The surface this nanobody covered on its target, a bacterial DUF4387 domain-containing protein, consisted of a strand near the N terminus, neighbouring helices and adjoining loops. It offered backbone for hydrogen bonding, tyrosines and leucines for packing, and acidic side chains to one side.

Target sequence: MATIYQTAKYIRSKSAGPFWFTIDIFCDGPERFAEFKNSKNIRAETFARIYGAEPDQVKLFFVPDINVIKISIPRKNPQGYRYEKDMHGGQQYTLILDVEL

Starting nanobody: QVQLQESGGGLVQAGGSLRLSCAASGNLSRLYLVGWYRQAPGKERELVASITLNGRADYADSVKGRFTISRDNAKNTVYLQMNSLKPEDTAVYYCAAIEIREEGDALVLGRGYDYWGQGTQVTVSS

Predicted structure:
């Protein structure tokens, strides 16, 4: 079973204000994109579990025109909170790399 | 720049055990994937086992149930525990790694290994 690391081309994480972040999964073509769209594990519940959020707070968007999957996730702590600074280093998206499709 | 150093190879009788170590010169948490490969004389190099930063391990069919890969980030070391060794396991064993590589604000995926160690000889006598 292929993983996100094995299937995606890029992953980008960006802040969406102090209370949210997004992960964009960029696929190399529509065939790789379809593997994500058809996967039983690429679901809000999966990412909610990884990031400690409720499933109904996680938004998952499949954008076929550009072969991107966008995941919107609430932050546990606002960006810039003092003892959260170690999590600002962009390591957030490494947590999803082993997810099987 | 990360350097990988293998150790723990040697001569062992069939049925015996060895533990290989792969020590990283930098912070192991910067390495997404660490793998052990082996190459016997006259054969192609083959994957033996690999482990990700998140602890997912994969094994070649020929070693499943006998070999265990593990990762100790505090010691900057990846281990390969090799049990029930067979003469067919005789090879030079190499440690290899993929670094977490960011370009701008994105993680670049799906690339080959960035670093290789020098290798350590494992010889299993009958």
């Amino acid at each position: 079973m292929a993983t996100i690391y094995q299937t995606a081309k890029y992953i980008r994480s960006k802040s969406a204000g102090p209370f949210w972040f997004t992960i964009d999964i960029f696929c190399d073509g529509p065939e790789r994109f379809a593997e994500f769209k058809n996967s039983k594990n690429i679901r809000a519940e999966t990412f909610a579990r990884i990031y400690g959020a409720e499933p109904d707070q996680v938004k998952l968007f499949f954008v076929p025109d550009i072969n991107v999957i966008k995941i919107s996730i609430p932050r546990k702590n606002p960006q810039g909170y003092r003892y959260e600074k170690d999590m600002h280093g962009g390591q957030q998206y490494t947590l999803i790399l082993d997810v099987e499709l | 720049q990360v350097q990988l150093q293998e150790s723990g190879g040697g001569l062992v009788q069939a049925g015996g055990s060895l533990r290989l170590s792969c020590a990283a010169s930098g912070n192991l948490s910067r390495l997404y994937l660490v793998g052990w490969y082996r190459q016997a004389p006259g054969k192609e190099r083959e994957l033996v086992a690999s482990i990700t930063l998140n602890g997912r391990a994969d094994y070649a069919d020929s070693v499943k149930g006998r070999f265990t890969i593990s990762r100790d980030n505090a010691k900057n070391t990846v281990y390969l525990q090799m049990n029930s060794l067979k003469p067919e396991d005789t090879a030079v064993y190499y440690c290899a790694a993929i670094e977490i590589r960011e370009e701008g604000d994105a993680l670049v995926l799906g690339r080959g290994y960035d670093y290789w160690g020098q290798g350590t000889q494992v010889t299993v006598s009958s």

Numbering runs sequentially along each chain, without an antibody scheme. All structures and effects on binding here were computed, so they are plausible estimates rather than measurements. Each trial mutated the best binder so far, called the reference.

Trial 1 changed V to M at position 108 and L to E at position 109, in CDR3. The valine had rested on target Y10; the leucine had packed on target Y5 and A8 through I11, pairing its backbone with K9. Against the reference, the variant was predicted to bind far more weakly. No reliable pose emerged, possibly because burying a charge where leucine sat was costly.

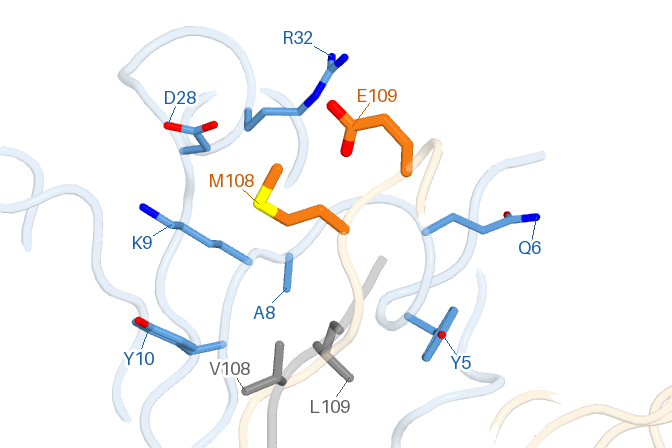
L to E at 109 and V to M at 108, superimposed near target Y5, K9 and Y10, with old side chains gray, new ones orange and target residues blue. Throughout, dashed lines are the polar contacts of just the one model drawn; the text goes by what most predictions agree on, which may be fewer bonds.

Trial 2 changed S to R at position 29, a CDR1 site without steady contact, and that same L to I at position 109. This variant bound more tightly in the prediction and became the reference. The arginine found no steady partner. The isoleucine kept the leucine's contacts except target Y10, while binder L107 gained target Y5 and binder L53 gained target T94, suggesting a subtle repacking.

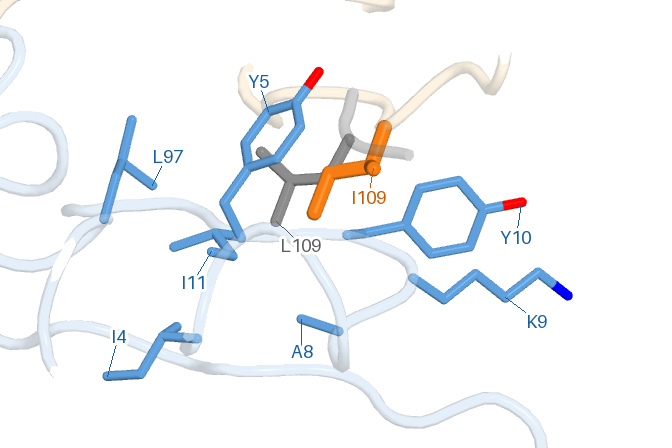
L to I at 109, beside target Y5, K9 and I11.

Trial 3 changed L to S at position 53, removing CDR2's new packing on target T94, and A to L at position 106, which had grazed target I11 and R12. The model suggested much lower affinity. The new leucine reached target Y10, R12 and F26, but the serine held no contact and binder L107 left target Y5. Those losses may have outweighed the added packing.

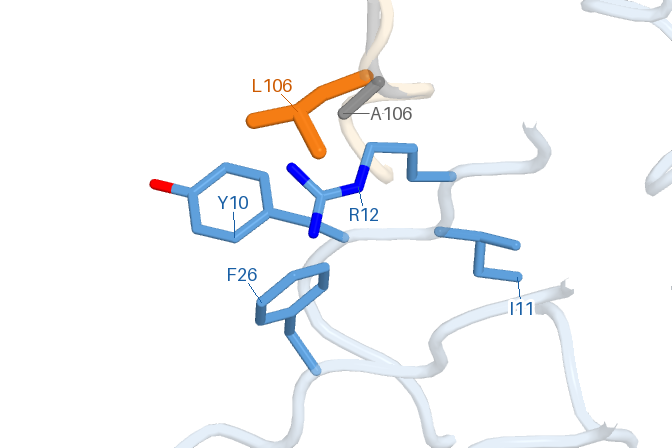
A to L at 106, beside target Y10, R12 and F26.

Trial 4 changed A to K at position 106, by target I11 and R12, and G to A at position 110, which had brushed target Y5. With these mutations, recognition was expected to deteriorate sharply. The placement became uncertain. Lysine may have been repelled by target R12, or the loop may have needed glycine's flexibility.

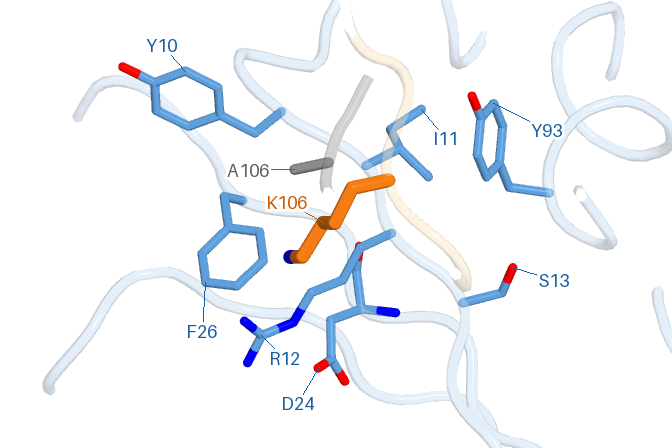
A to K at 106, superimposed near target I11 and R12.

Trial 5 changed I to L at position 109, where isoleucine had packed on target Y5, A8, K9 and I11. Relative to the reference, predicted binding was weaker. Leucine regained target Y10, but binder L107 lost target Y5. This lone reversal supported isoleucine as a contributor in trial 2, perhaps through its preference for extended backbone.

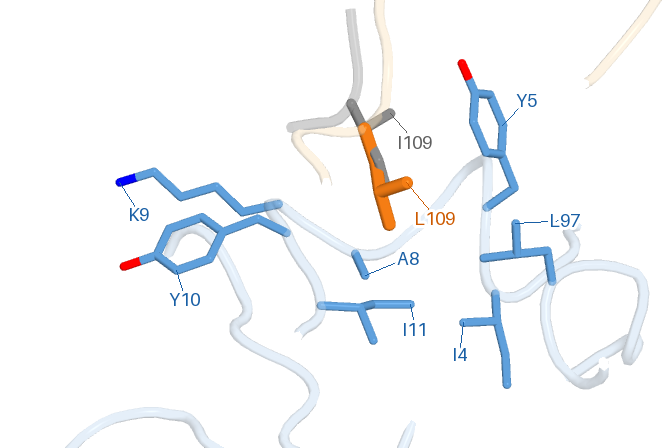
I to L at 109, beside target Y5, Y10 and I11.

Trial 6 changed Y to G at position 32 and L to T at position 107. The CDR1 tyrosine had packed on target Y5 and L97 and hydrogen-bonded to D98; the leucine had touched target Y5, Y93 and L97 and paired with I11. The modelled variant bound far less tightly. It had no dependable pose, plausibly because both mutations removed nonpolar surface.

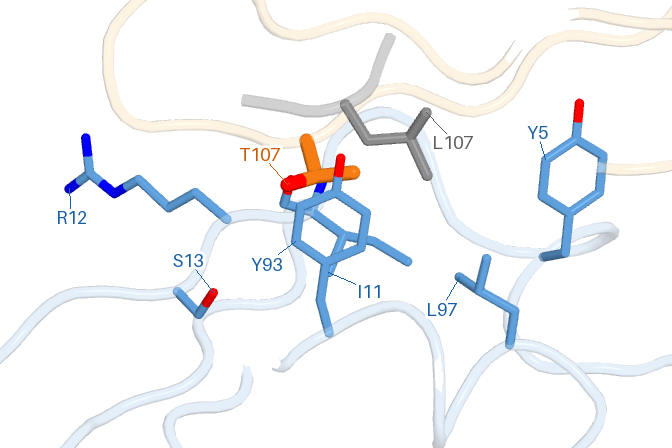
L to T at 107, superimposed near target I11, Y93 and L97.

Trial 7 changed I to T at position 100, which had skimmed target Q91, Y93 and T94, and L to E at position 107, amid target Y5, I11, Y93 and L97. The model put affinity far lower than before. The binder never settled, and a carboxylate in that oily patch was a likely cause.

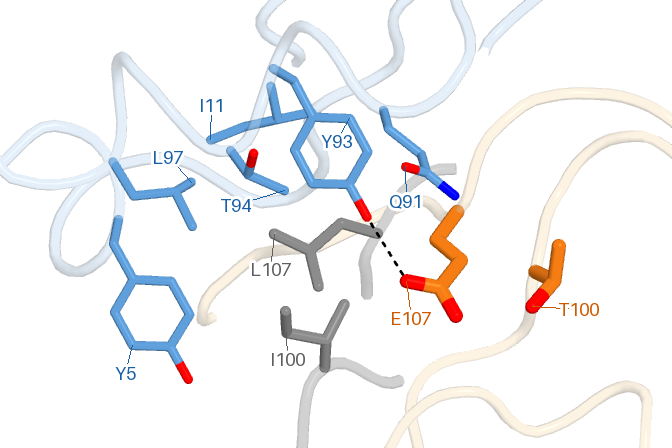
L to E at 107 and I to T at 100, near target Y93, T94 and L97.

Trial 8 changed N to L at position 54, which had hydrogen-bonded to the backbone of target T94, and L to I at position 107, in the same patch. Recognition was predicted to suffer greatly. Leucine 54 packed on target L95 and D98 but could not supply the hydrogen bond. Isoleucine 107 kept target I11 and Y93 but lost Y5 and L97. Either loss could have mattered.

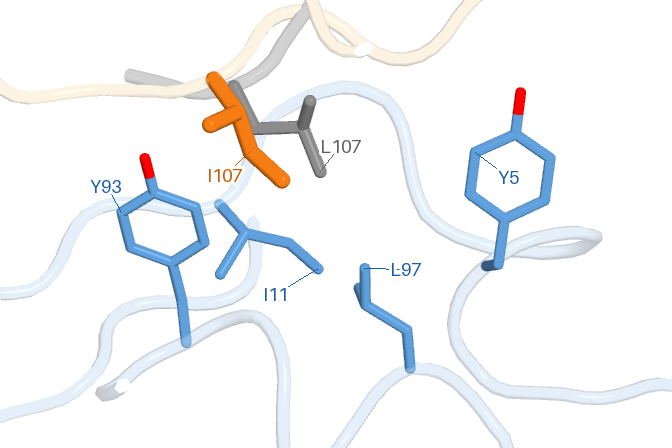
L to I at 107, beside target Y5, I11, Y93 and L97.

Trial 9 changed Y to F at position 32, G to V at 55, I to N at 109 and G to A at 110. The tyrosine had bonded to target D98, the isoleucine had paired with K9, and the glycines had grazed D98 and Y5, respectively. Compared with the reference, computed binding was far weaker. No trustworthy complex formed; the missing hydroxyl and a polar residue at 109 were both suspects.

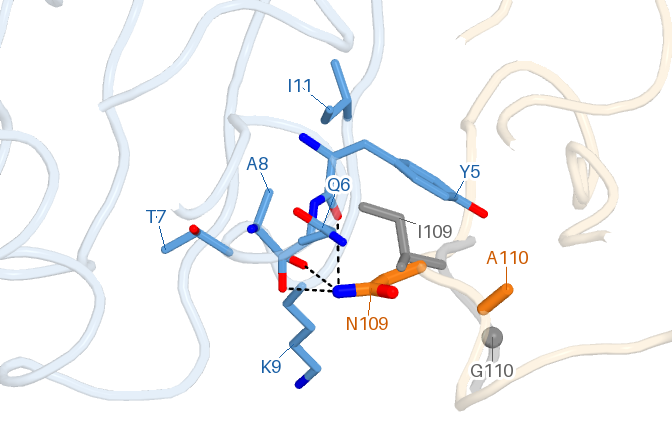
I to N at 109 and G to A at 110, near target Y5, K9 and I11.

Trial 10 changed L to W at position 107, which had paired with target I11 and packed on Y93, and V to D at position 108, which had covered target Y10. This variant was predicted to bind much less tightly. Its pose was unresolved. Tryptophan may have been too bulky, and aspartate generally suits strands poorly.

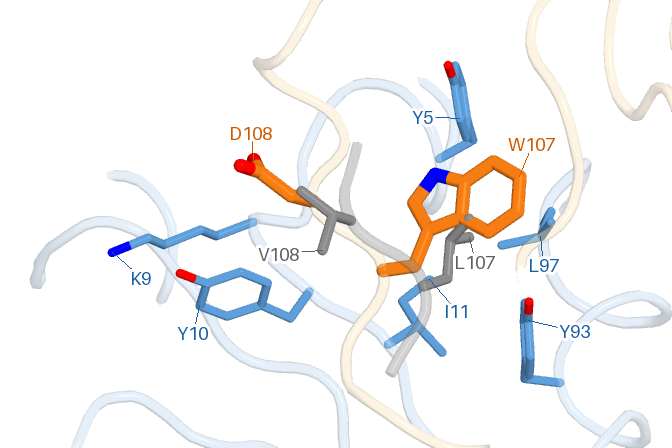
L to W at 107 and V to D at 108, near target Y10, I11 and Y93.

Trial 11 changed N to Y at position 54, the hydrogen-bond partner of target T94's backbone. The model suggested a steep fall in affinity. It found no convincing pose, so tyrosine was probably too long to preserve that bond in the available space.

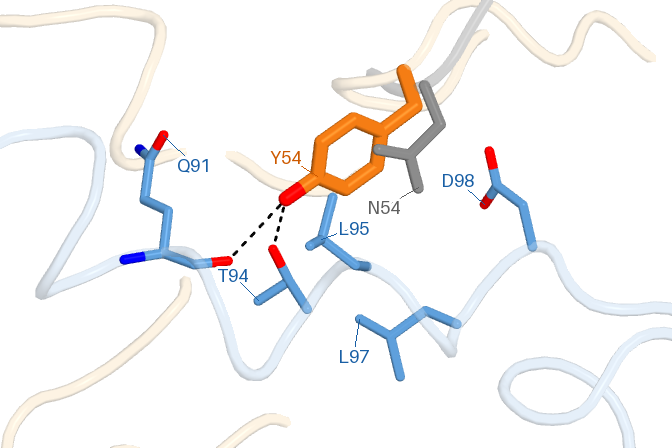
N to Y at 54, near target T94, L95 and D98.

Trial 12 changed T to S at position 52, I to V at 98, A to S at 106 and G to E at 112. The threonine had bonded to and packed on target D98, the isoleucine had grazed target Y5, the alanine had brushed target I11 and R12, and the glycine had no steady partner. Recognition was expected to improve, and this variant became the reference. Serine 52 kept the hydrogen bond, serine 106 packed on target R12, and the other mutated sites stayed peripheral.

The pose also shifted. Binder L107 now paired with target S13 and binder I109 with target I11, so CDR3 had slid along the strand by two residues. Binder Y32, L33 and N54 gained packing on target T94, Y5 and L95, respectively, while binder E102 lost its bond to target Y93. The new arrangement may explain the gain, but no single mutation could be credited.

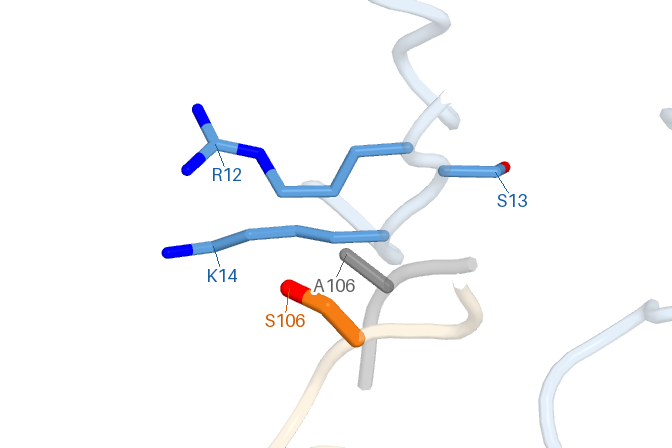
A to S at 106, superimposed near target R12, S13 and K14.

Trial 13 changed R to W at position 29, S to I at 52, R to Y at 56 and G to L at 110. In order, these had brushed target Q91, bonded to D98, formed a salt bridge with E100 and made a backbone hydrogen bond to Y5. Against the reference, predicted binding was far weaker. The placement was unreliable, perhaps because the target's acidic patch had lost polar partners.

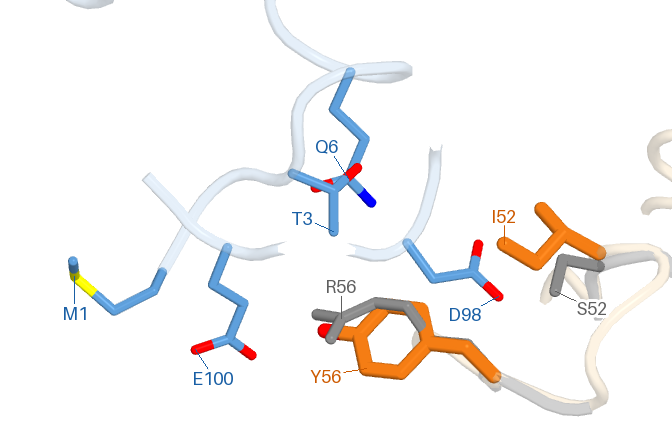
R to Y at 56 and S to I at 52, superimposed near target D98 and E100.

Trial 14 changed S to N at position 106, which had rested on target R12. The variant bound less tightly in the model. Asparagine touched target R12 and K14, but binder D105 lost its salt bridge to K14 and binder V108 left R12. The larger side chain apparently displaced its neighbours.

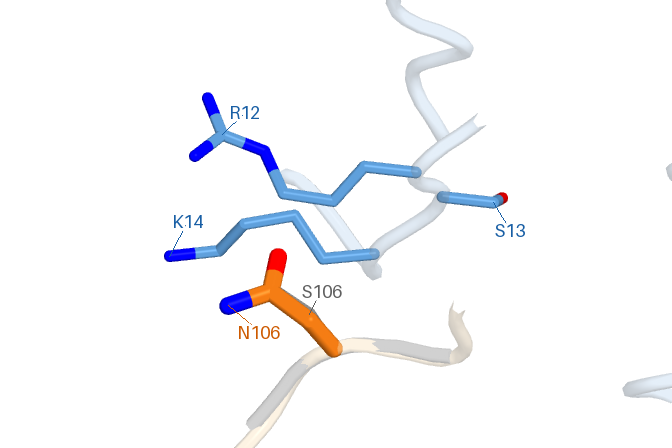
S to N at 106, beside target R12 and K14.

Trial 15 changed L to F at position 33, L to F at 53, I to S at 100 and R to N at 111. The leucines had packed on target Y5 and Q91, respectively, and the isoleucine had grazed Y93 and T94. The arginine had lain against target Y5, Q6 and K9, bonding to the backbone of Y5 and Q6. The model suggested much lower affinity. No firm pose remained; asparagine perhaps lacked arginine's reach, though the phenylalanines could also have crowded the interface.

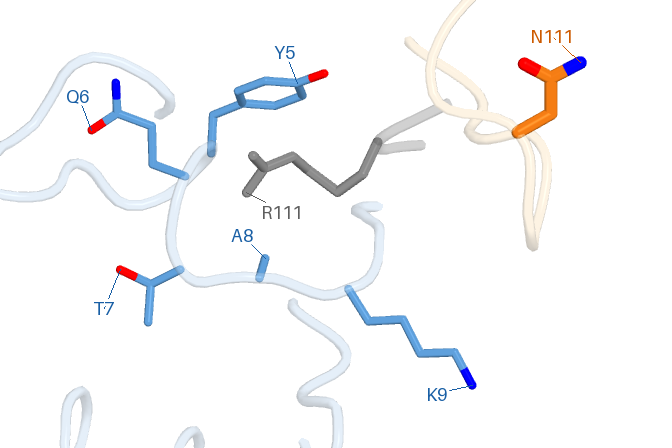
R to N at 111, superimposed near target Y5, Q6 and K9.

Trial 16 changed R to L at position 29, S to T at 52, I to V at 109 and Y to P at 113. The arginine had skimmed target Q91, the serine had bonded to D98, the isoleucine had packed on Y5 and Y93, and the tyrosine had no steady contact. Recognition was predicted to deteriorate badly. With no credible pose, contacts could not explain it, although proline may have distorted CDR3.

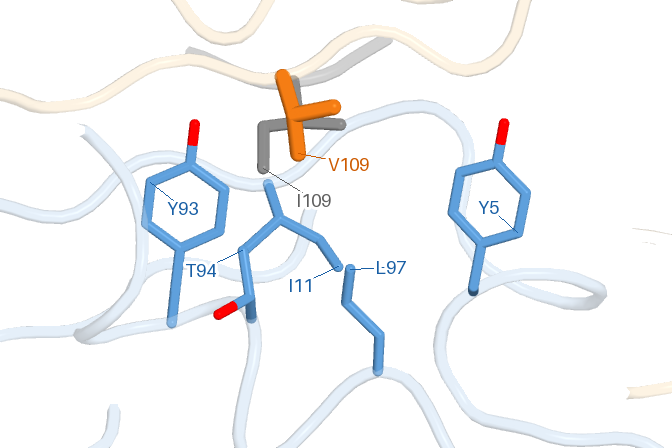
I to V at 109, near target Y5, I11 and Y93.

Trial 17 changed L to Y at position 107, which had paired with target S13 and packed on H88, G90 and Y93. Compared with the reference, the variant was predicted to bind more tightly, and it took over that role. Tyrosine kept the pairing and lay on target G89, G90 and Y93. Binder I100 gained packing on target G90 and T94, and binder N54 added a bond to T94. Exposed glycine backbone plausibly suited a flat ring; the tryptophan of trial 10 had been tried before the shift, alongside another mutation.

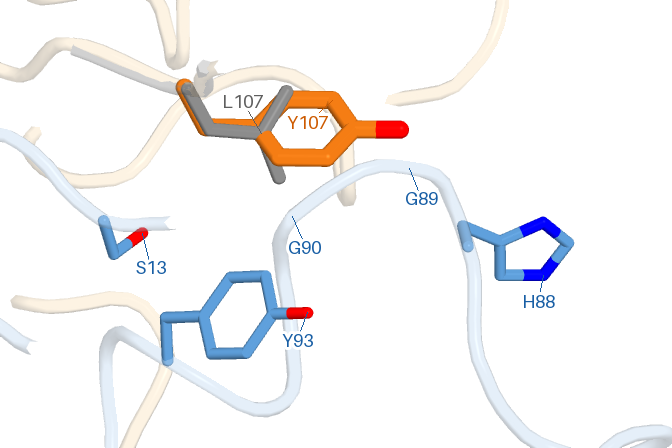
L to Y at 107, beside target G89, G90 and Y93.

Trial 18 changed Y to K at position 32, L to V at 33, R to S at 56 and I to L at 109. The tyrosine, leucine and isoleucine had all packed on target Y5, and the arginine had bridged to target E100. The modelled variant bound far less tightly. Its pose was indeterminate, possibly because both packing and charge pairing were disturbed.

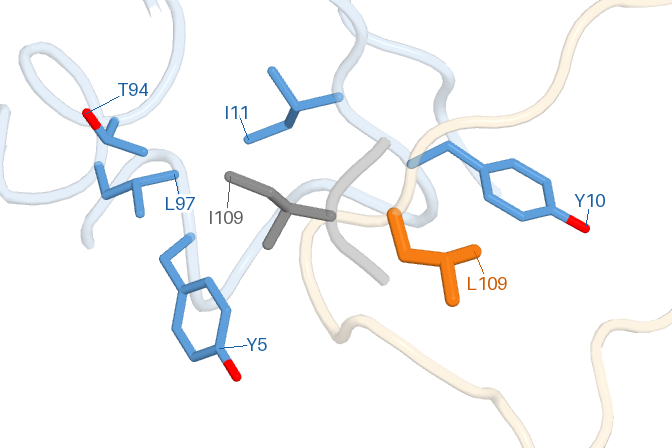
I to L at 109, near target Y5, I11 and L97.

Trial 19 changed N to H at position 54, which had hydrogen-bonded to target T94 and packed on L95. The model left affinity about where it was, and the reference stayed. Histidine preserved those contacts and added packing on T94. Unlike leucine or tyrosine, it apparently combined a compact shape with a well-placed hydrogen-bonding group.

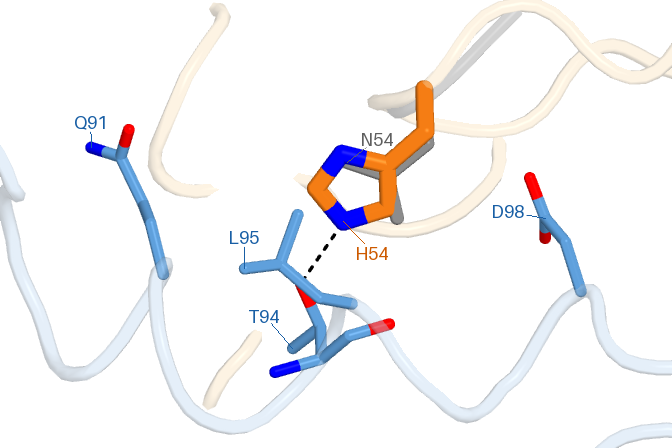
N to H at 54, beside target T94 and L95.

The best design was that of trial 17, which also carried the mutations of trials 2 and 12. It had a confidently modelled interface and was predicted to bind far better than the start.

Final nanobody: QVQLQESGGGLVQAGGSLRLSCAASGNLRRLYLVGWYRQAPGKERELVASISLNGRADYADSVKGRFTISRDNAKNTVYLQMNSLKPEDTAVYYCAAVEIREEGDSYVIGREYDYWGQGTQVTVSS

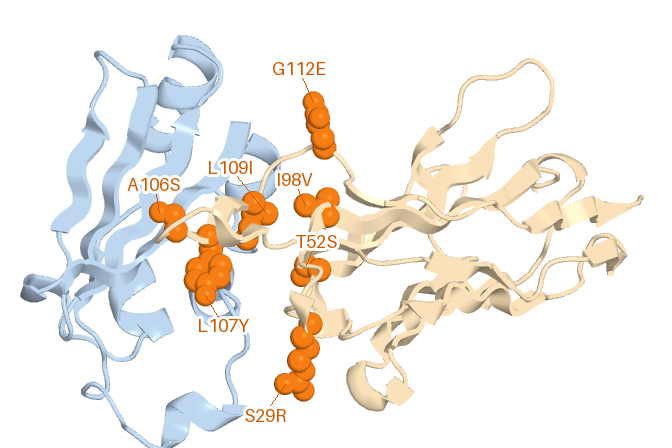
The whole final complex, with the target pale blue, the binder pale orange and side chains differing from the start as orange spheres.

The predictions favored a CDR3 paired along the target's strand, with tyrosine at binder position 107 over target G89, G90 and Y93, and isoleucine at 109 against target Y5 and L97. They favored a small residue such as serine at 106, and asparagine or histidine at 54 to bond with target T94. Binder Y32 and S52 supplied hydroxyls to target D98, binder R56 paired with target E100, and binder G110 and R111 held the region around target Y5 and Q6.

The clearest substitutions to avoid were tyrosine at 54, asparagine at 106 and, in the earlier pose, leucine at 109, each tested alone. Acidic residues at 107 to 109, replacement of G110, and removal of the polar partners for target D98 and E100 also accompanied poor predictions, but only in combinations, so those warnings were less certain.